# A nanobody against a bacterial SLH domain-containing protein

The surface this nanobody covers combines helices and loops. The helices offer hydrophobic side chains flanked by polar and basic ones, a loop between them presents glycine, leucine, tyrosine and glutamate, and an acidic tail lies alongside. The target is a bacterial SLH (S-layer homology) domain-containing protein, and the sequence shown may be just one domain of it.

Target sequence: MNLSGTGCKRQEVRVKPTPPEIEERVVLTREKLARLVSEFYGFQGSNYHSFVIKKGIFPGTEFGFYGADTVRRFQFAIVLSRIVFEKGLEGLYREVRIPPDVPSDAYYLNAVKLCLGLDLIKLNDKRFMPDSPVYLDEAVNALKRIRKLNEMEDKD

Starting nanobody: DVQLQESGGGSVQAGGSLTLSCTASGLSSPNQPMGWYRQAPGKERELIATILGENFILYKDSVQGRFIITRDNTGDNTKSTVTLQMNRLKPEDTAVYYCNTFNKETLRHTWGQGTRVTVSS

This is the structural model for those sequences.
């Protein structure tokens, strides 16, 4: 048994029950997403909202950051599509059918198509559900997927 | 072999317009993704506009509404011409602009030689 990374043994103090994962899902807020995206880019500071705005991933707002606001699925698709675009990964896209609940003239349509075509967002019973909340685990998984796609592509 | 030839760069005052052109040959299909990147001095190369397929166009937010990418696939299916109309140019648009295509089978980008755009205030 080797705990050399931290230099200490903590076995007896560390026994805690693991809560059931299916009983709790964390709703994604703007501040949580900004943190995840900042960490995805390796940002070492703590001003996550300023970083993601300067990076062009989040839009600025006239009235502040609104960090506690929940992220809707169409907004999440827009953020992910901007990361994909910034990384130059859009060419890995596979053609997909437009879900029946996404209007063909929606301003976010191409973001949804890109996210579905890269398997970043899953459909729910064949529907996208653009106005539904996003959960933190979905955001973590989407960013992990983007990292894998980035490793597949020749970076220069 | 894919070959890309760019043209149309130059100098313009802020508020002006320029049109870039890229002729591609040796494409795998007429729908192979094509687009434009740019690189300003001291900055990383960034994607600004791309045509991913028929009727699927993406723009960087900062150029949306000012830049228009179009594609002409007339002729044989291994050639394509992509045009970037750049309107209301700003000094921050100053960069070397590169035509690009992406091969989905090999996962590789092919780049043009670059064409310089300078926007003076």
């Amino acid at each position: 048994m080797n705990l050399s990374g931290t230099g200490c043994k903590r076995q007896e103090v560390r026994v805690k029950p693991t809560p059931p994962e299916i009983e709790e899902r964390v709703v994604l807020t703007r501040e949580k997403l900004a943190r995840l995206v900042s960490e995805f880019y390796g940002f070492q500071g703590s001003n996550y909202h300023s970083f993601v705005i300067k990076k062009g991933i989040f839009p600025g707002t006239e009235f502040g950051f609104y960090g506690a606001d929940t992220v809707r699925r169409f907004q999440f698709a827009i953020v992910l599509s901007r990361i994909v675009f910034e990384k130059g990964l859009e060419g890995l896209y596979r053609e997909v059918r437009i879900p029946p609940d996404v209007p063909s003239d929606a301003y976010y349509l191409n973001a949804v198509k890109l996210c579905l075509g890269l398997d970043l967002i899953k459909l729910n019973d064949k529907r996208f559900m653009p106005d539904s909340p996003v959960y933190l685990d979905e955001a973590v998984n989407a960013l992990k997927r983007i990292r894998k796609l980035n490793e597949m592509e020749d970076k220069d | 072999d894919v070959q890309l030839q760019e043209s149309g760069g130059g100098s313009v005052q802020a508020g002006g317009s320029l049109t870039l052109s890229c002729t591609a040959s040796g494409l795998s299909s007429p729908n192979q993704p094509m687009g434009w990147y740019r690189q300003a001095p001291g900055k990383e190369r960034e994607l600004i506009a791309t045509i991913l397929g028929e009727n699927f166009i993406l723009y960087k937010d900062s150029v949306q509404g000012r830049f228009i990418i179009t594609r002409d696939n007339t002729g044989d299916n291994t050639k394509s011409t992509v045009t970037l109309q750049m309107n209301r140019l700003k000094p921050e648009d100053t960069a070397v602009y590169y035509c690009n295509t992406f091969n989905k089978e090999t996962l590789r980008h092919t780049w043009g030689q670059g064409t310089r755009v300078t926007v003076s205030s």

Residues are numbered sequentially along each chain, without an antibody numbering scheme. Every structure and every gain or loss described here is a computational estimate, not a measurement.

In the starting model, the binder's CDR2 and nearby framework cover the target's F85, E90, Y93, N110, K113 and L114, and framework residue D61 forms a salt bridge with the target's R82. CDR3 meets the target's G91, L92, Y93 and E153. Each candidate is made from the current lead, the best design so far, and compared with it.

## 1. R108M

The CDR3 mutation R108M is expected to reduce affinity. Neither arginine nor methionine holds a steady contact with the target, so the contacts do not explain the loss. One possibility is that a positive charge helps at a distance, since the target's tail is acidic. The starting design remains the current lead.

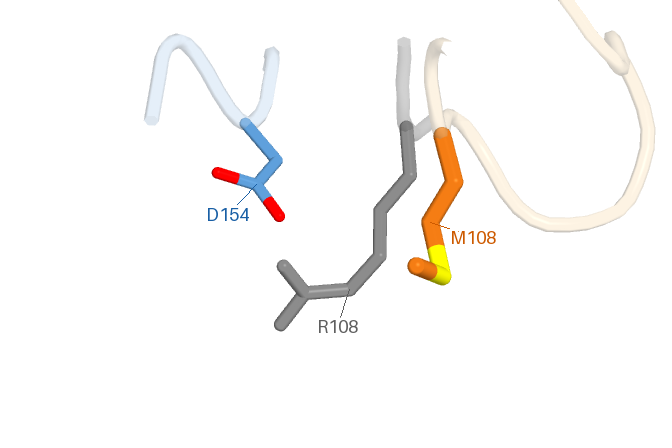
R108M near the target's D154, with the old side chain in gray, the new one in orange and target residues in blue. These views use one predicted model apiece and draw its polar contacts as dashes; some don't hold up in repeat predictions, and the text doesn't count them.

## 2. K104Y

With K104Y, also in CDR3, the nanobody is predicted to bind far more weakly. The lysine lies against the target's G91 and hydrogen-bonds to the backbone of Y93, whereas the tyrosine variant cannot be placed reliably on the target. A slender, flexible lysine can reach a backbone carbonyl from many angles, which a rigid ring probably cannot do here. K104 stays.

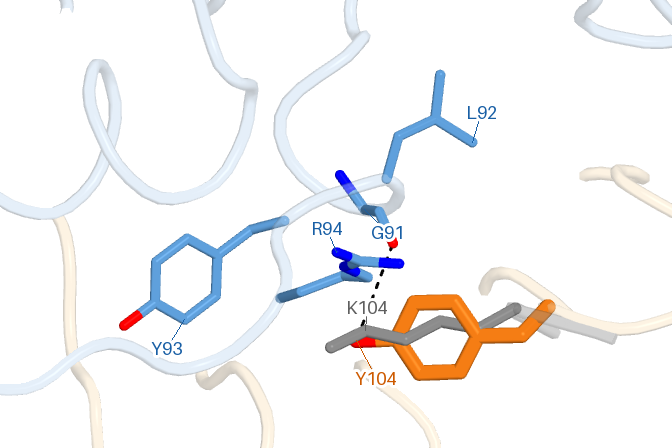
K104Y beside the target's G91, L92, Y93 and R94.

## 3. G53V and R108K

Together, G53V in CDR2 and R108K in CDR3 are expected to enhance affinity. Glycine has no steady target contact, but valine rests against the target's Y93, plausibly burying part of its ring. Lysine keeps the positive charge at binder position 108 and, like arginine, has no lasting partner. Elsewhere, the binder's K104 loses touch with the target's G91.

The valine offers the more visible explanation, but neither mutation is tested alone. Both enter the current lead.

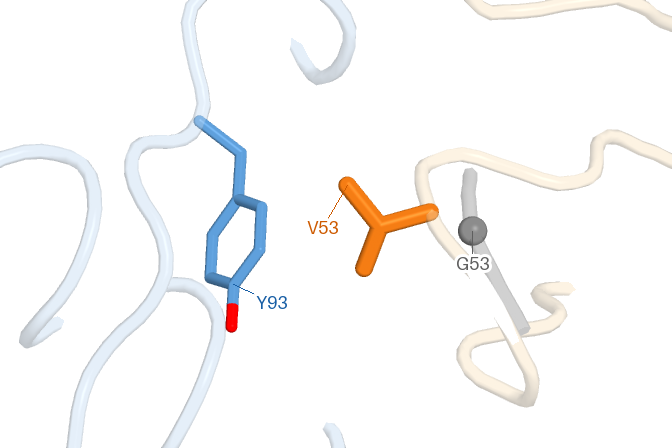
G53V next to the target's Y93.

## 4. L58S

L58S, in CDR2, is predicted to be severely damaging. In the current lead, the leucine touches the target's F85, E90 and N110, spanning helix and loop. With serine, no dependable binding arrangement emerges. The small polar side chain probably leaves a gap beside F85 where leucine supplies hydrophobic bulk. The mutation is dropped.

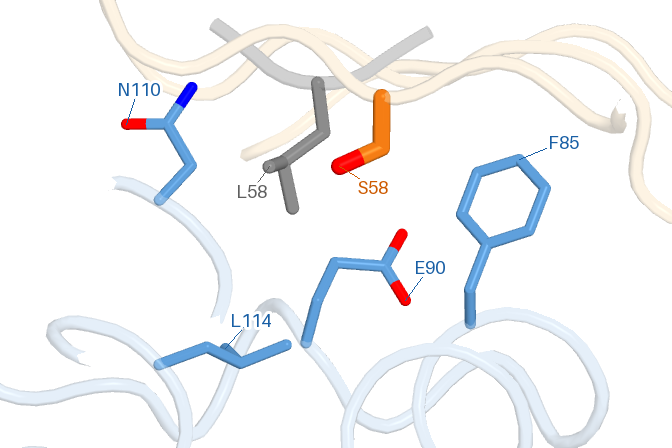
L58S among the target's F85, E90, N110 and L114.

## 5. F56L

The candidate carrying F56L in CDR2 is predicted to bind more weakly. Phenylalanine reaches the target's Y93, N110, K113 and L114. Leucine keeps Y93 and N110 but falls short of the others, and a new hydrogen bond from the backbone of the binder's N55 to K113 does not make up the difference. The site seems to reward the breadth of the ring as well as its hydrophobicity, so F56 is retained.

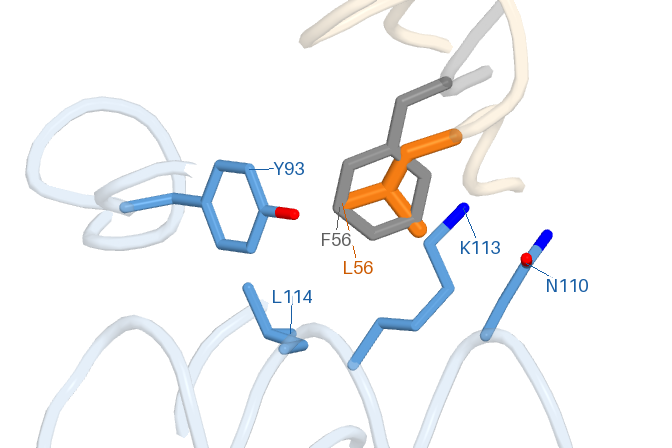
F56L with the target's Y93, N110, K113 and L114.

## 6. F102Y

In CDR3, F102Y is expected to reduce affinity sharply. Phenylalanine nestles against the target's G91, L92 and E153, while the tyrosine variant has no well-defined position on the target. The only addition is a hydroxyl group, which suggests that the ring's tip has little spare room, or that a polar group there would shed water without finding a partner. The current lead is unchanged.

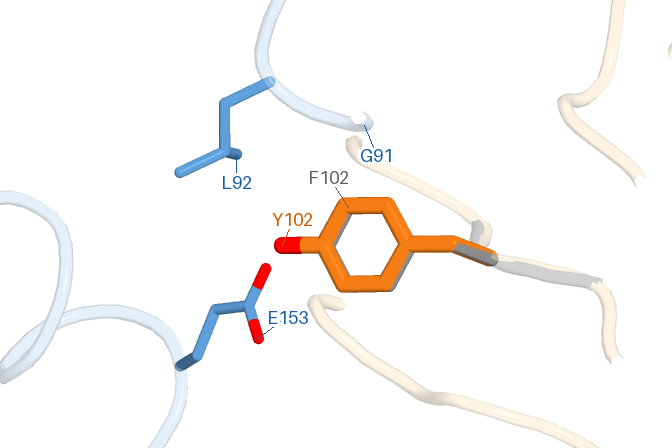
F102Y laid onto the earlier design's pose, with the target's G91, L92 and E153.

## 7. T50N and Y59Q

The CDR2 pair T50N and Y59Q is predicted to be damaging. Threonine sits against the target's E90, and asparagine keeps that contact while adding a hydrogen bond. At binder position 59, tyrosine and glutamine both only graze the target's F85.

The contacts alone do not account for the decline. An exposed glutamate is already well hydrated, so a new bond to it may earn little, and either mutation could disturb the nanobody's own structure. Neither is kept.

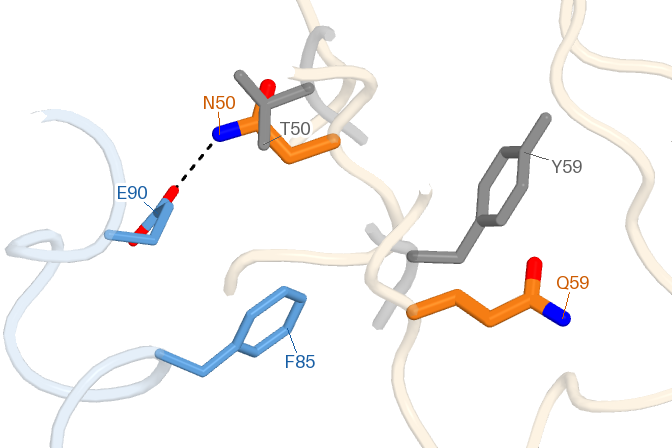
T50N and Y59Q near the target's F85 and E90.

## 8. F56N

F56N is predicted to make binding much weaker. The CDR2 ring that spans the target's Y93, N110, K113 and L114 gives way to a short amide, and the modelled complex becomes uncertain. Leucine at this position gives up size and aromaticity, and asparagine gives up hydrophobicity too. Its larger penalty fits a site that prefers a broad nonpolar face, and phenylalanine stays.

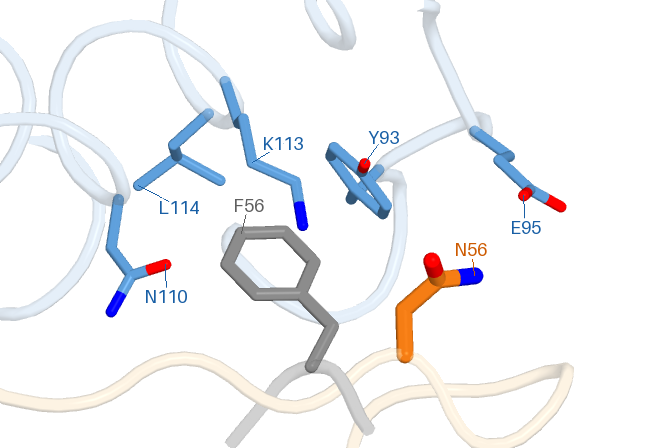
F56N amid the target's Y93, E95, N110, K113 and L114.

## 9. F102Y and H109N

Combining F102Y with H109N in CDR3 is expected to reduce affinity greatly. In the current lead, F102 touches the target's G91, L92 and E153, and H109 hydrogen-bonds to E153. The double mutant yields no trustworthy placement. Because F102Y does this by itself, the result says little about H109N, except that it offers no rescue. Both are discarded.

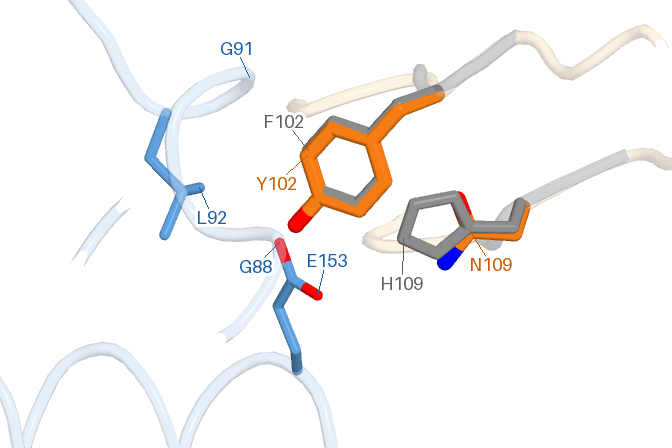
F102Y and H109N laid onto the earlier design's pose, with the target's G88, G91, L92 and E153.

## 10. L107R

The CDR3 mutation L107R is predicted to be highly damaging. Leucine makes a hydrophobic contact with the target's M152, and with arginine it is no longer clear how the nanobody sits. A positive charge might seem suited to the acidic tail nearby, but the immediate partner is a methionine, which probably favors a compact nonpolar neighbor. L107 is kept.

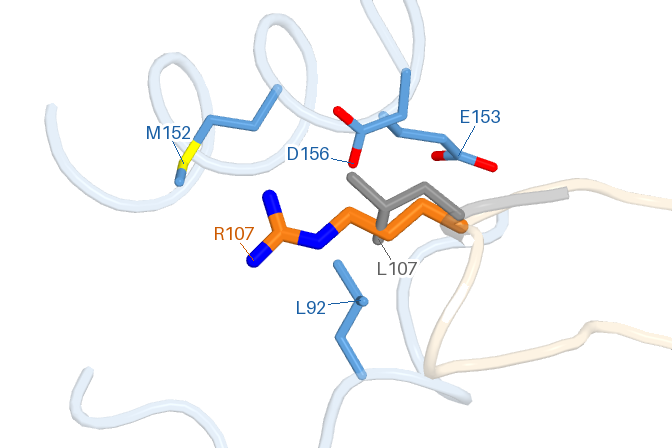
L107R near the target's L92, M152, E153 and D156.

## 11. L52Y and F56Y

With both L52Y and F56Y in CDR2, the nanobody is predicted to bind much more weakly. L52 lies against the target's E90 and Y93, and F56 meets Y93 from its site beside N110, K113 and L114. The variant with two tyrosines cannot be positioned with any certainty. Added bulk and hydroxyl groups may crowd the space around Y93, although either mutation could be responsible. The current lead stands.

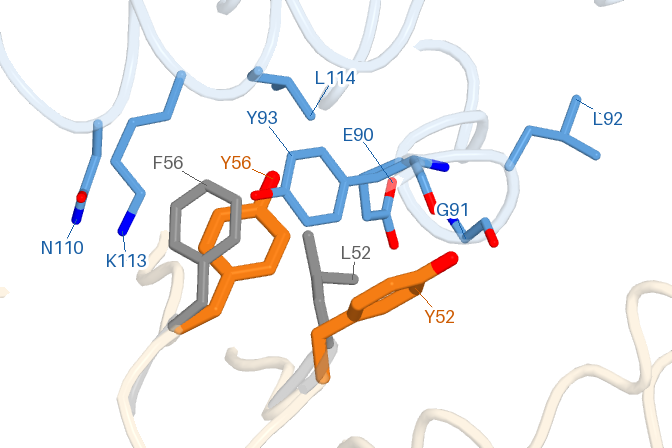
L52Y and F56Y laid onto the earlier design's pose, with the target's E90, G91, L92, Y93, N110, K113 and L114.

## 12. L107I and H109N

L107I and H109N, both in CDR3, are together expected to reduce affinity. Isoleucine touches the target's E153 instead of M152. Asparagine hydrogen-bonds to the backbone of the target's D154, replacing histidine's bond to E153. Farther away, the binder's L58 loses contact with the target's N110.

CDR3 thus still engages the tail, but through partners that appear to suit it less well. The cost cannot be divided between the mutations, and neither is carried forward.

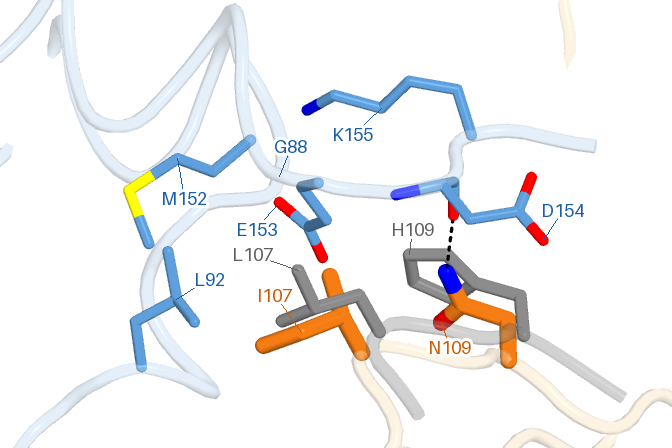
L107I and H109N with the target's L92, M152, E153, D154 and K155.

## 13. L58T

A large drop in affinity is expected for L58T. Without the CDR2 leucine that joins the target's F85, E90 and N110, the model offers no convincing complex. Threonine has one more methyl group than serine but fares similarly. Both are short and polar, which supports the idea that this site needs hydrophobic reach. Leucine remains.

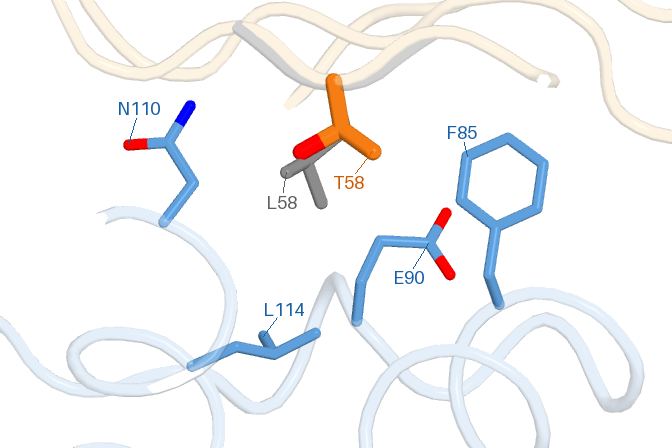
L58T laid onto the earlier design's pose, with the target's F85, E90, N110 and L114.

## 14. N55G

The CDR2 mutation N55G is predicted to be advantageous. Neither residue contacts the target steadily, but the surroundings change. The binder's E54 comes against the target's E95, the backbone of the binder's I57 loses its hydrogen bond to N110, and the binder's L58 leaves E90.

These shifts do not explain the gain in any obvious way. Glycine allows backbone angles that other residues resist, so it may ease the CDR2 turn. This candidate becomes the current lead.

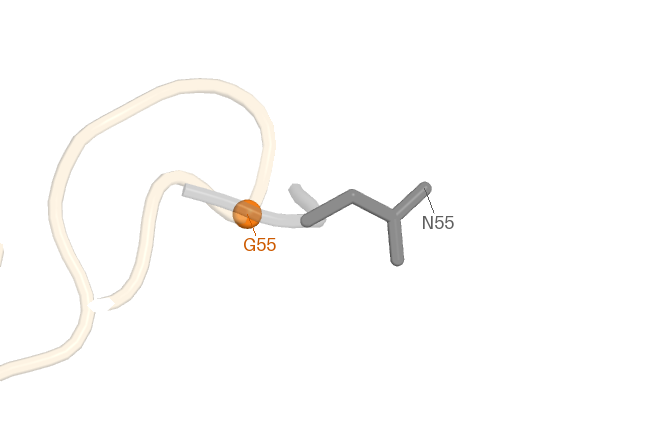
N55G, with no target residue close enough to be drawn.

## 15. E54K and F102L

Pairing E54K in CDR2 with F102L in CDR3 is expected to reduce affinity substantially. The binder's E54 lies against the like-charged E95 of the target, and lysine removes that pairing without forming a steady contact of its own. Leucine at position 102 keeps the target's G91 and E153 but loses L92. The binder regains the I57 backbone bond to N110 and the L58 contact with E90, yet these do not compensate.

Losing the ring's contact with L92 is a plausible cause, in keeping with the sensitivity seen for F102Y, but the charge reversal may also contribute. Both mutations are rejected.

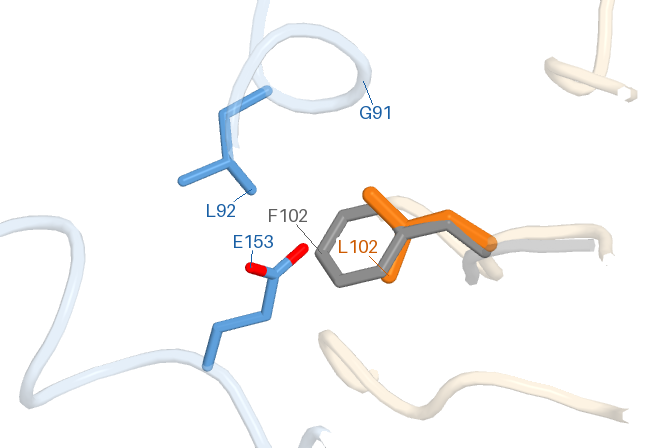
F102L beside the target's G91, L92 and E153.

## 16. I57T

With I57T in CDR2, the nanobody is predicted to bind more tightly. Isoleucine and threonine each only brush the target's N110. Elsewhere, the binder's V53 gains contact with the target's E95, and framework residue L47 loses contact with E90.

The direct contacts give no clear reason for the improvement. Threonine keeps isoleucine's branched shape while being more polar, which may suit a position largely outside the interface. I57T joins the current lead.

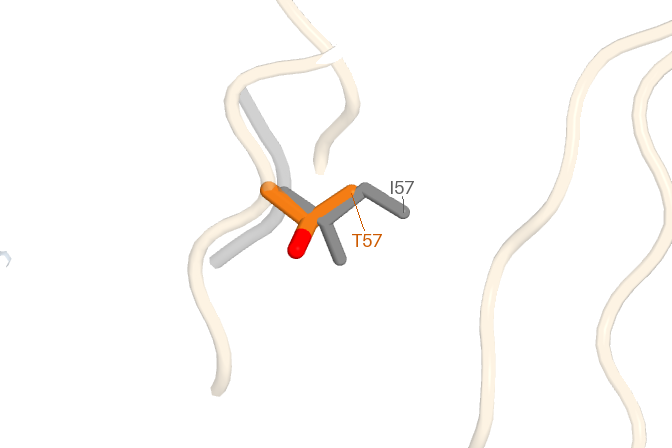
I57T, with no target residue close enough to be drawn.

## The resulting design

The best design overall is candidate 16, which carries G53V, N55G, I57T and R108K. It is predicted to bind far more tightly than the starting nanobody, and its interface is modelled with confidence.

Final nanobody: DVQLQESGGGSVQAGGSLTLSCTASGLSSPNQPMGWYRQAPGKERELIATILVEGFTLYKDSVQGRFIITRDNTGDNTKSTVTLQMNRLKPEDTAVYYCNTFNKETLKHTWGQGTRVTVSS

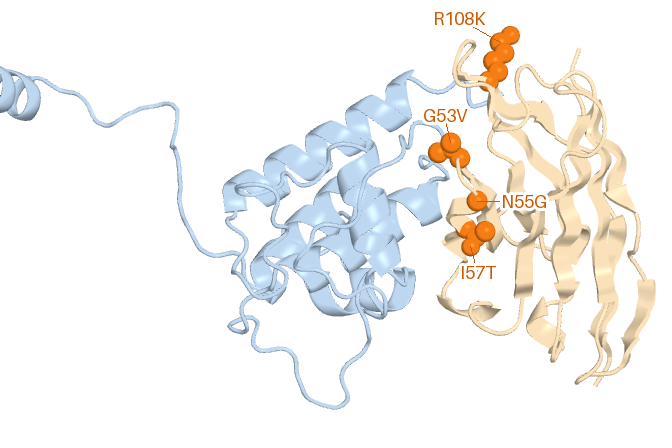
The whole final complex, with the target in pale blue, the binder in pale orange and side chains that differ from the start as orange spheres.

## What the target wants from a binder

The predictions favor hydrophobic side chains of particular shapes at the center of the interface. In CDR2, these are F56, spanning the target's Y93, N110, K113 and L114, and L58, which in the final model meets F85 and L114. The binder's L52 and V53 add cover for Y93. In CDR3, they are F102, against the target's G91, L92 and E153, and L107, against L92 and M152.

Among polar contacts, the predictions favor keeping K104 for its hydrogen bond to the target's Y93 backbone. The final model also retains the bond from H109 to the target's E153 and the salt bridge from D61 to R82, though neither is tested alone. Binder position 108 appears to prefer a positive residue, and its lysine ends up against the target's D154. At the edge of CDR2, glycine at 55 and threonine at 57 are favored, probably for indirect reasons.

The predictions argue against smaller or polar side chains at binder positions 56 and 58, tyrosine at 102 or 104, and arginine at 107. They also caution that a new hydrogen bond or the removal of a like-charge pair does not by itself ensure a better design. The gains here come from changes at the margins that leave the central hydrophobic residues in place.